Design review of a nanobody against a bacterial PIN domain protein

Target, a bacterial PIN domain protein (possibly a single domain of it): MILIDSCGWLEFLADGPLAEDFAPYFKKPEEILTPAIVIYEVTKKIWQEQGKEKALLIAAQMQQTKIVPLDINLALGAAEVAIRYGLPMADAIIYATGSAFGCRVVTSDQHFKDLPGVIYFAK

Starting nanobody, numbered sequentially: QVQLQESGGGLVQAGGSLRLSCAVSGSIFIFYNMGWYRQAPGKQREFVASIKFLGSTDYRDSVKGRFTISRDNAKNTVYLQMNSLKPEDTAVYYCNARLSRGSSPGSENNYWGQGTQVTVSS

Structure prediction before any mutation:
Amino acid sequence: MILIDSCGWLEFLADGPLAEDFAPYFKKPEEILTPAIVIYEVTKKIWQEQGKEKALLIAAQMQQTKIVPLDINLALGAAEVAIRYGLPMADAIIYATGSAFGCRVVTSDQHFKDLPGVIYFAK
Amino acid sequence: QVQLQESGGGLVQAGGSLRLSCAVSGSIFIFYNMGWYRQAPGKQREFVASIKFLGSTDYRDSVKGRFTISRDNAKNTVYLQMNSLKPEDTAVYYCNARLSRGSSPGSENNYWGQGTQVTVSS
């Protein structure tokens, strides 16, 4: 199981400069773990740029991956990693979710760059 | 595994129109850039058109203005509308699904249908 960060989804779906770097991680959608906050971030961005209908279609298709909601245990873990690594709230929730499920986080967000368990692609 | 099923080929007179369809199953459709390729007897398979999930399209120069690729992401289907057909458009048309633009046709990141014959008579 791997966790693809919101930036990875957006790069891949928009065929951005890093799309080919992220593409291998989309080969087996059954092996993708997706925190619900990643659906929020992807849906919001696509809605702003492409409209509601396309955003909701993408969100529905993302639900074919393993969806993980934020629960109390993950929220407490997120608070711990936020303090330890100085992460913003969304990044801390994503990282804590990946850690709790033994997943590597695949991202281009520099906040994750040097953290253990991260596959990082520089813009 | 991704499975692709083409339909809509046939015999048509020059100047006529055909619409090809490709039904996609076995994976998440929005992950794939979709395309059409064609192969005439004795020639190599050649690119015709492609469409990304967010709607960006690309065309072989010889079909621009005559062919239109589209996708219906709710129905997991790709279409090729072929207008003003010429005898030189005669070929087997193949649907293609790719995760990466850099992948060669026939690589493990590419999936192909069995093809549908298009024949344009003069």

All structures here are computer models, and every effect on binding is predicted from them rather than measured.

The first mutant is p.Phe31Leu/p.Ser100Asn. In CDR1, Phe31 rests against the target's Trp9, Phe12, Phe26 and Pro29, while Ser100 in CDR3 only grazes target Glu20 and Ala23. Predicted affinity decreases sharply against the starting design, which remains the incumbent. No reliable pose emerges. Leucine may fill this aromatic patch poorly, although Asn100 could also be responsible.

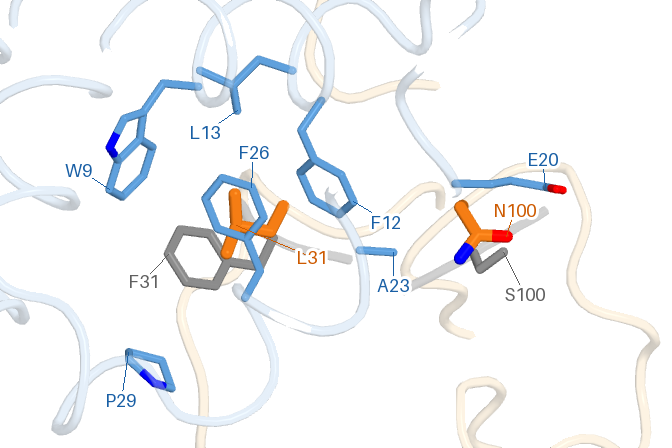
The p.Phe31Leu/p.Ser100Asn sites near target Trp9, Phe12, Glu20 and Phe26, with old side chains gray, new ones orange and target residues blue. Only one of the repeated predictions is pictured each time, with dashes for its possible hydrogen bonds; the text goes by what most predictions agree on, which may be fewer bonds.

Next, p.Leu99Met changes a CDR3 leucine that lies against target Phe12 and Lys27. Predicted affinity decreases, and the model cannot place the mutant with confidence. Methionine is similarly hydrophobic but more flexible, so it may fit less well in these surroundings.

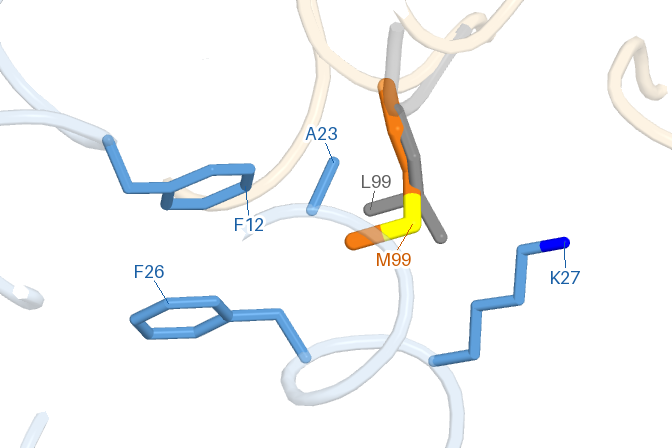
The p.Leu99Met site with target Phe12, Ala23, Phe26 and Lys27.

The mutation p.Ile30Phe replaces a CDR1 residue nestled against target Leu13, Ile58 and Gln61. The result is a decrease in predicted affinity, with an uncertain pose. A rigid ring may be too bulky for the space isoleucine occupies.

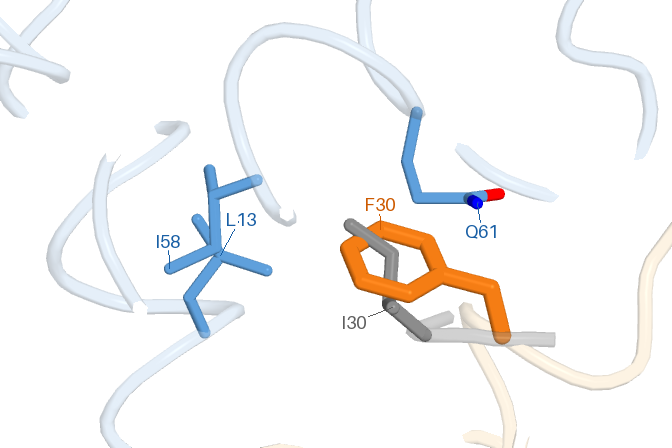
The p.Ile30Phe site with target Leu13, Ile58 and Gln61.

In p.Phe29Thr/p.Leu54Ile/p.Arg101Tyr, the binder's Phe29 brushes target Gln61, its Leu54 touches target Ala14, and its Arg101 forms a salt bridge with target Asp15. Predicted affinity decreases steeply, and no dependable pose is found. Tyrosine cannot supply the positive charge, a plausible cost, but the three effects cannot be separated.

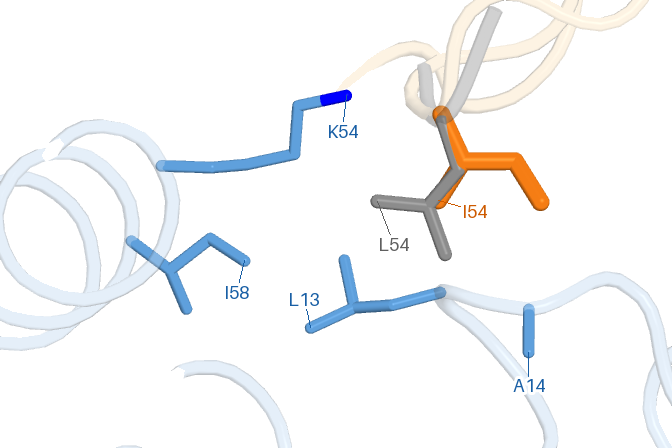
The p.Leu54Ile mutation, laid onto the earlier pose, with target Leu13, Ala14, Lys54 and Ile58.

The mutant p.Ser100Thr/p.Arg101Asn alters the serine skimming target Glu20 and Ala23 and the arginine paired with target Asp15. Its predicted affinity decreases, and its placement is unresolved. Losing the charge at binder position 101 is again a reasonable suspect, though not an isolated one.

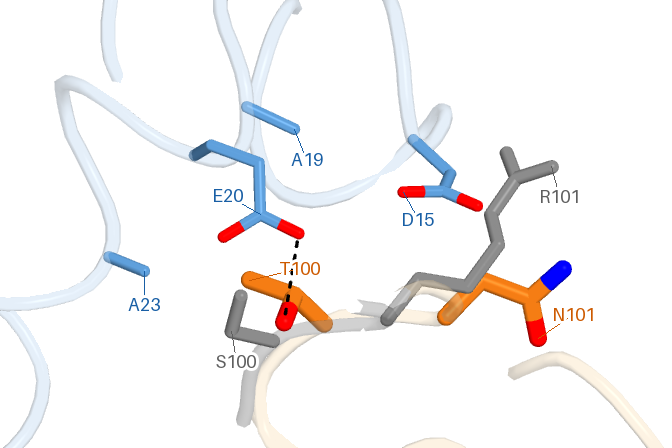
The p.Ser100Thr/p.Arg101Asn sites with target Asp15, Ala19, Glu20 and Ala23.

With p.Phe29Arg, the residue replaced has only slight contact with target Gln61. Predicted affinity decreases, without a trustworthy pose. So small a contact does not explain the loss; perhaps the ring supports the shape of CDR1.

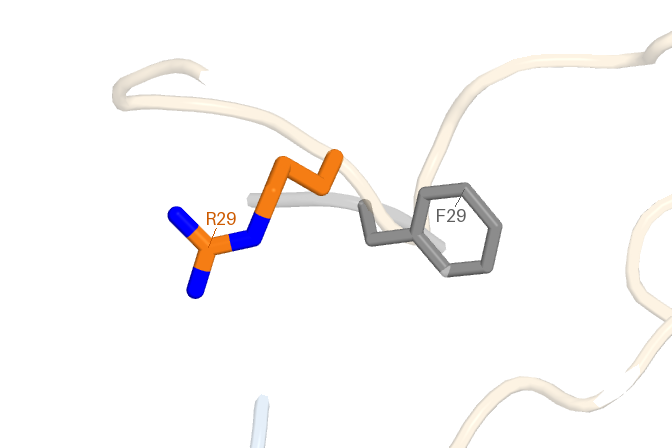
The p.Phe29Arg site, with no target residue near enough to draw.

In CDR2, p.Lys52Arg/p.Phe53Trp changes a lysine salt-bridged to target Asp15 and a phenylalanine resting on target Ile58. Predicted affinity increases, and this mutant becomes the incumbent. Arg52 keeps the salt bridge, while Trp53 contacts target Leu13, Lys54 and Ile58 and hydrogen-bonds to the Leu13 backbone. Elsewhere, the binder's Glu108 backbone bonds to target Lys27, but its Ile30 and Leu54 lose target Leu13 and Ala14, respectively. The indole offers more surface and a hydrogen-bond donor, which probably helps, although neither mutation is tried alone.

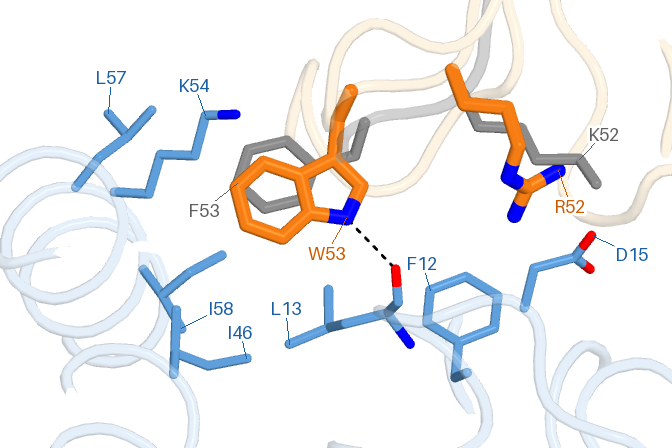
The p.Lys52Arg/p.Phe53Trp sites with target Leu13, Asp15, Lys54 and Ile58.

On this incumbent, p.Leu99Met is tried again, with the leucine still against target Phe12 and Lys27. Once more predicted affinity decreases and the pose is uncertain. The CDR2 mutations apparently do not suffice to accommodate methionine.

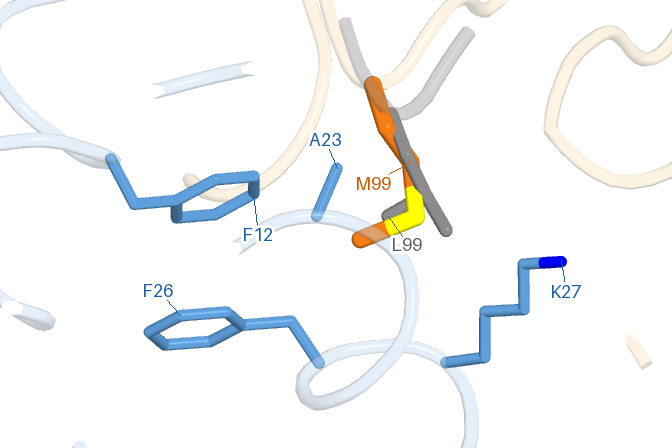
The p.Leu99Met site among target Phe12, Ala23, Phe26 and Lys27.

The pair p.Leu99Arg/p.Ser103Trp replaces that same leucine and a CDR3 serine at the fringe of target Glu20. A large decrease in predicted affinity follows, with no credible pose. Arginine would put a positive charge beside the target's Phe12 and Lys27, which seems unfavorable, and the bulk of tryptophan may add to the cost.

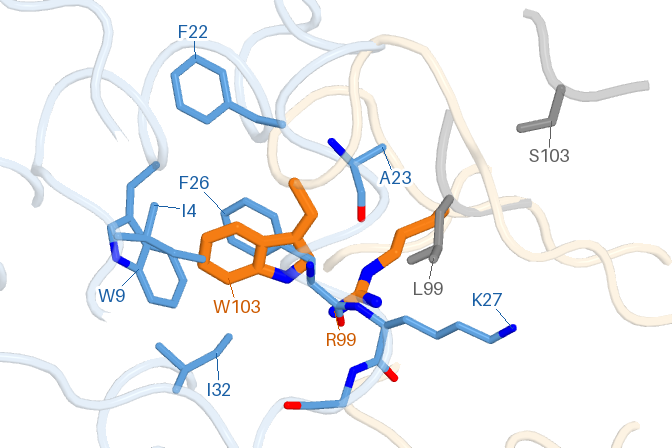
The p.Leu99Arg/p.Ser103Trp mutations, laid onto the earlier pose, with target residues including Trp9, Phe22, Phe26 and Lys27.

The mutation p.Tyr32Pro replaces a CDR1 tyrosine that scarcely reaches target Lys27. Predicted affinity increases greatly, making this the incumbent. Pro32 sits on target Phe12, and the pose shifts. The binder's Phe29 gains target Trp9 and Pro29, while its Ile28 trades target Pro29, Gln61 and Gln64 for Lys27. Proline restricts the backbone, so it may favor a loop shape that presents Phe29 to the hydrophobic patch.

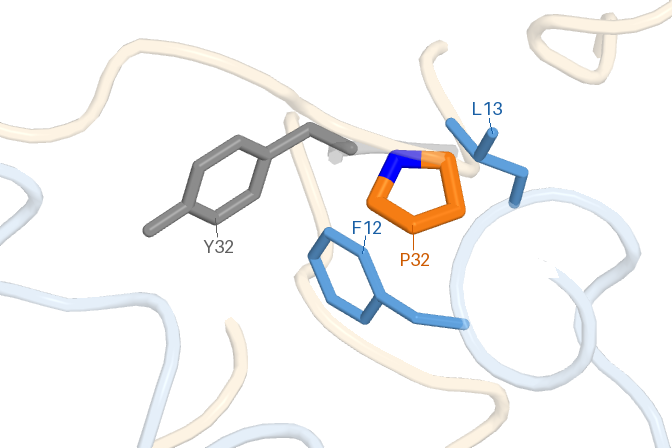
The p.Tyr32Pro site, with the old binder laid onto the new pose, beside target Phe12 and Leu13.

In p.Ser27Gly/p.Leu54Pro, the binder's Ser27 lightly touches target Lys27 and Pro29. Its Leu54 now contacts target Leu13, Ala14 and Gln50, and bonds through its backbone to target Lys54. Predicted affinity decreases markedly. Gly27 makes no stable contact, and Pro54 keeps Gln50 and Lys54 but leaves Leu13 and Ala14. Binder Ile30 exchanges target Phe12 and Leu13 for Leu57, and binder Phe29 exchanges target Gln64 for Thr65. Proline may distort CDR2, or glycine may loosen CDR1.

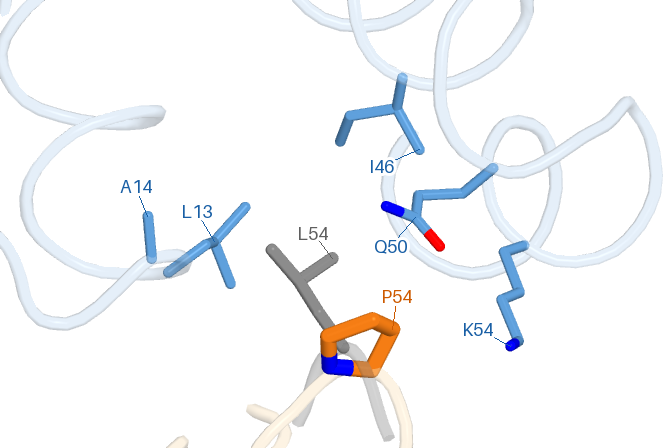
The p.Leu54Pro site with target Leu13, Ala14, Gln50 and Lys54.

The mutant p.Leu54Val/p.Gly102Ser/p.Gly106Ser changes the same leucine and two CDR3 glycines that lack stable target contacts. Predicted affinity is essentially unchanged, and the incumbent stays. Val54 keeps target Gln50 and the bond to Lys54 but loses Leu13 and Ala14, while binder Trp53 swaps target Leu57 for Ile46. Ser102 just reaches target Glu20, and Ser106 stays free. Losing those contacts at binder position 54 thus seems insufficient to explain the previous decrease.

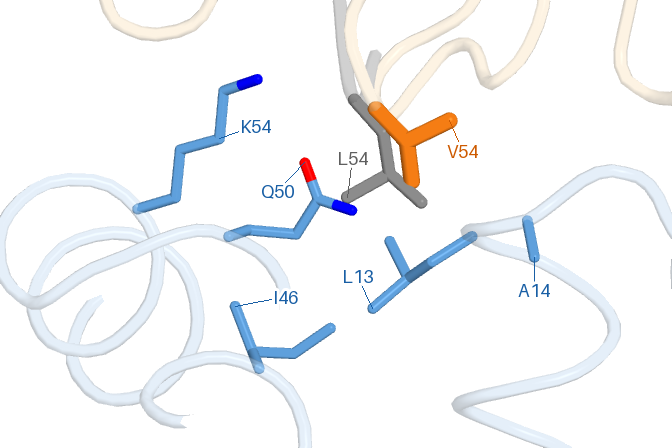
The p.Leu54Val site with target Leu13, Ala14, Ile46, Gln50 and Lys54.

In p.Arg52Ala/p.Leu54Val/p.Leu99Met, Arg52 by now only brushes target Asp15, Leu54 lies on target Leu13, Ala14 and Gln50, and Leu99 meets target Phe12 and Lys27. Predicted affinity increases, and all three mutations enter the incumbent. Ala52 touches target Ala14, Val54 retains the leucine's contacts, and Met99 adds target Phe26. Both Trp53 and Val54 gain backbone-to-backbone hydrogen bonds with target Leu13, although binder Ile28 and Arg101 stop packing against target Lys27 and Asp15, respectively. Smaller side chains may let CDR2 approach more closely, and the shifted pose may accommodate the methionine that was unfavorable earlier. No single mutation can take the credit.

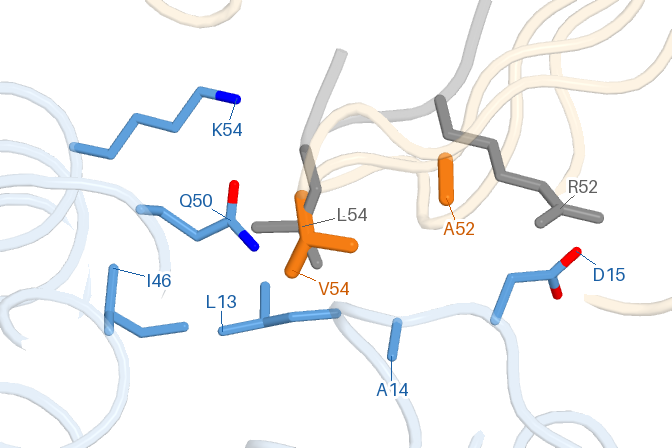
The p.Arg52Ala/p.Leu54Val sites with target Leu13, Ala14, Asp15 and Gln50.

With p.Ile28Thr/p.Arg101Lys, the isoleucine has no lasting target contact, whereas the arginine salt-bridges to target Asp15 and hydrogen-bonds to the backbones of Asp15 and Gly16. Predicted affinity decreases. Thr28 remains free, and Lys101 touches Asp15 and bonds to it through its own backbone, but the arginine's bonds are gone. Binder Phe29 and Val54 lose target Phe26 and Gln50, respectively, while Trp53 gains target Ile46. Arginine's branched array of donors may matter beyond its charge, though Thr28 could contribute.

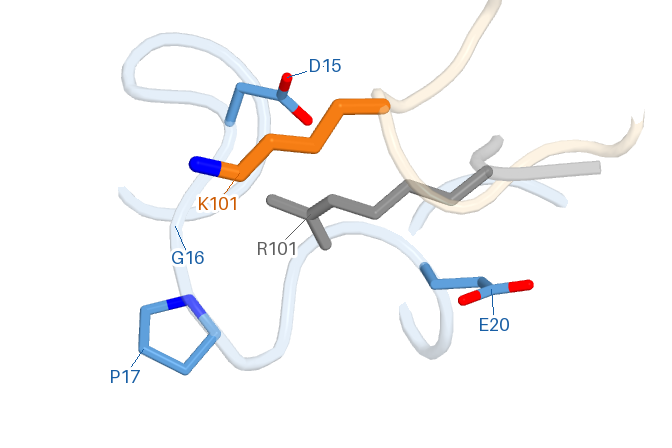
The p.Arg101Lys site with target Asp15, Gly16, Pro17 and Glu20.

The mutation p.Asn109Ser shortens a CDR3 residue now in marginal contact with target Lys27. Predicted affinity holds about level, so the incumbent is kept. Serine makes the same faint contact, suggesting that this position contributes little.

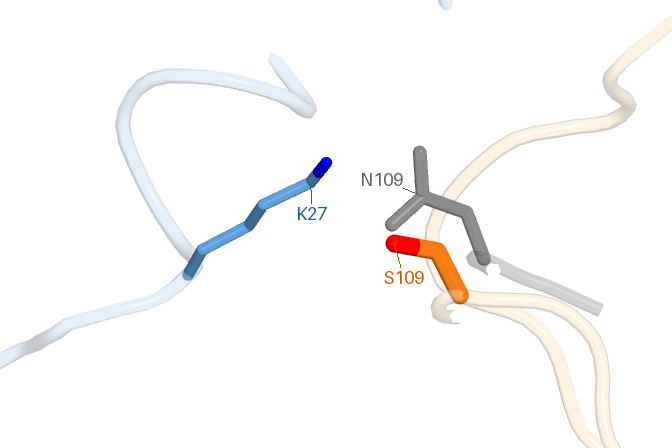
The p.Asn109Ser site with target Lys27.

The best design carries p.Tyr32Pro/p.Lys52Ala/p.Phe53Trp/p.Leu54Val/p.Leu99Met relative to the start, with far higher predicted affinity and a confidently modelled interface.

Final nanobody: QVQLQESGGGLVQAGGSLRLSCAVSGSIFIFPNMGWYRQAPGKQREFVASIAWVGSTDYRDSVKGRFTISRDNAKNTVYLQMNSLKPEDTAVYYCNARMSRGSSPGSENNYWGQGTQVTVSS

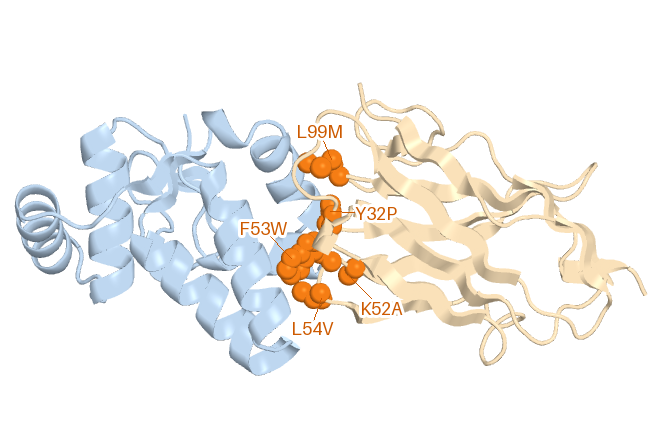
The whole final complex, with the target pale blue, the binder pale orange and side chains that differ from the start as orange spheres.

The predictions favor hydrophobic coverage of the target's Trp9, Phe12, Leu13 and Phe26. The binder supplies this through aromatic Phe29, aliphatic Ile30 and Met99, and Pro32, the clearest individual gain. In CDR2, they favor a large Trp53 against target Leu13, Lys54, Leu57 and Ile58, flanked by compact Ala52 and Val54, with backbone bonds to target Leu13. Target Asp15 suits positive charge and hydrogen-bond donors, provided by binder Arg98, Arg101 and Asn33.

The predictions disfavor arginine at binder position 29 and phenylalanine at 30. Less certainly, because other mutations accompany them, they argue against leucine at 31, proline at 54, arginine at 99 and replacing Arg101. Methionine at 99 appears only in a favored design alongside the reshaped CDR1 and CDR2, so it should be judged in that context.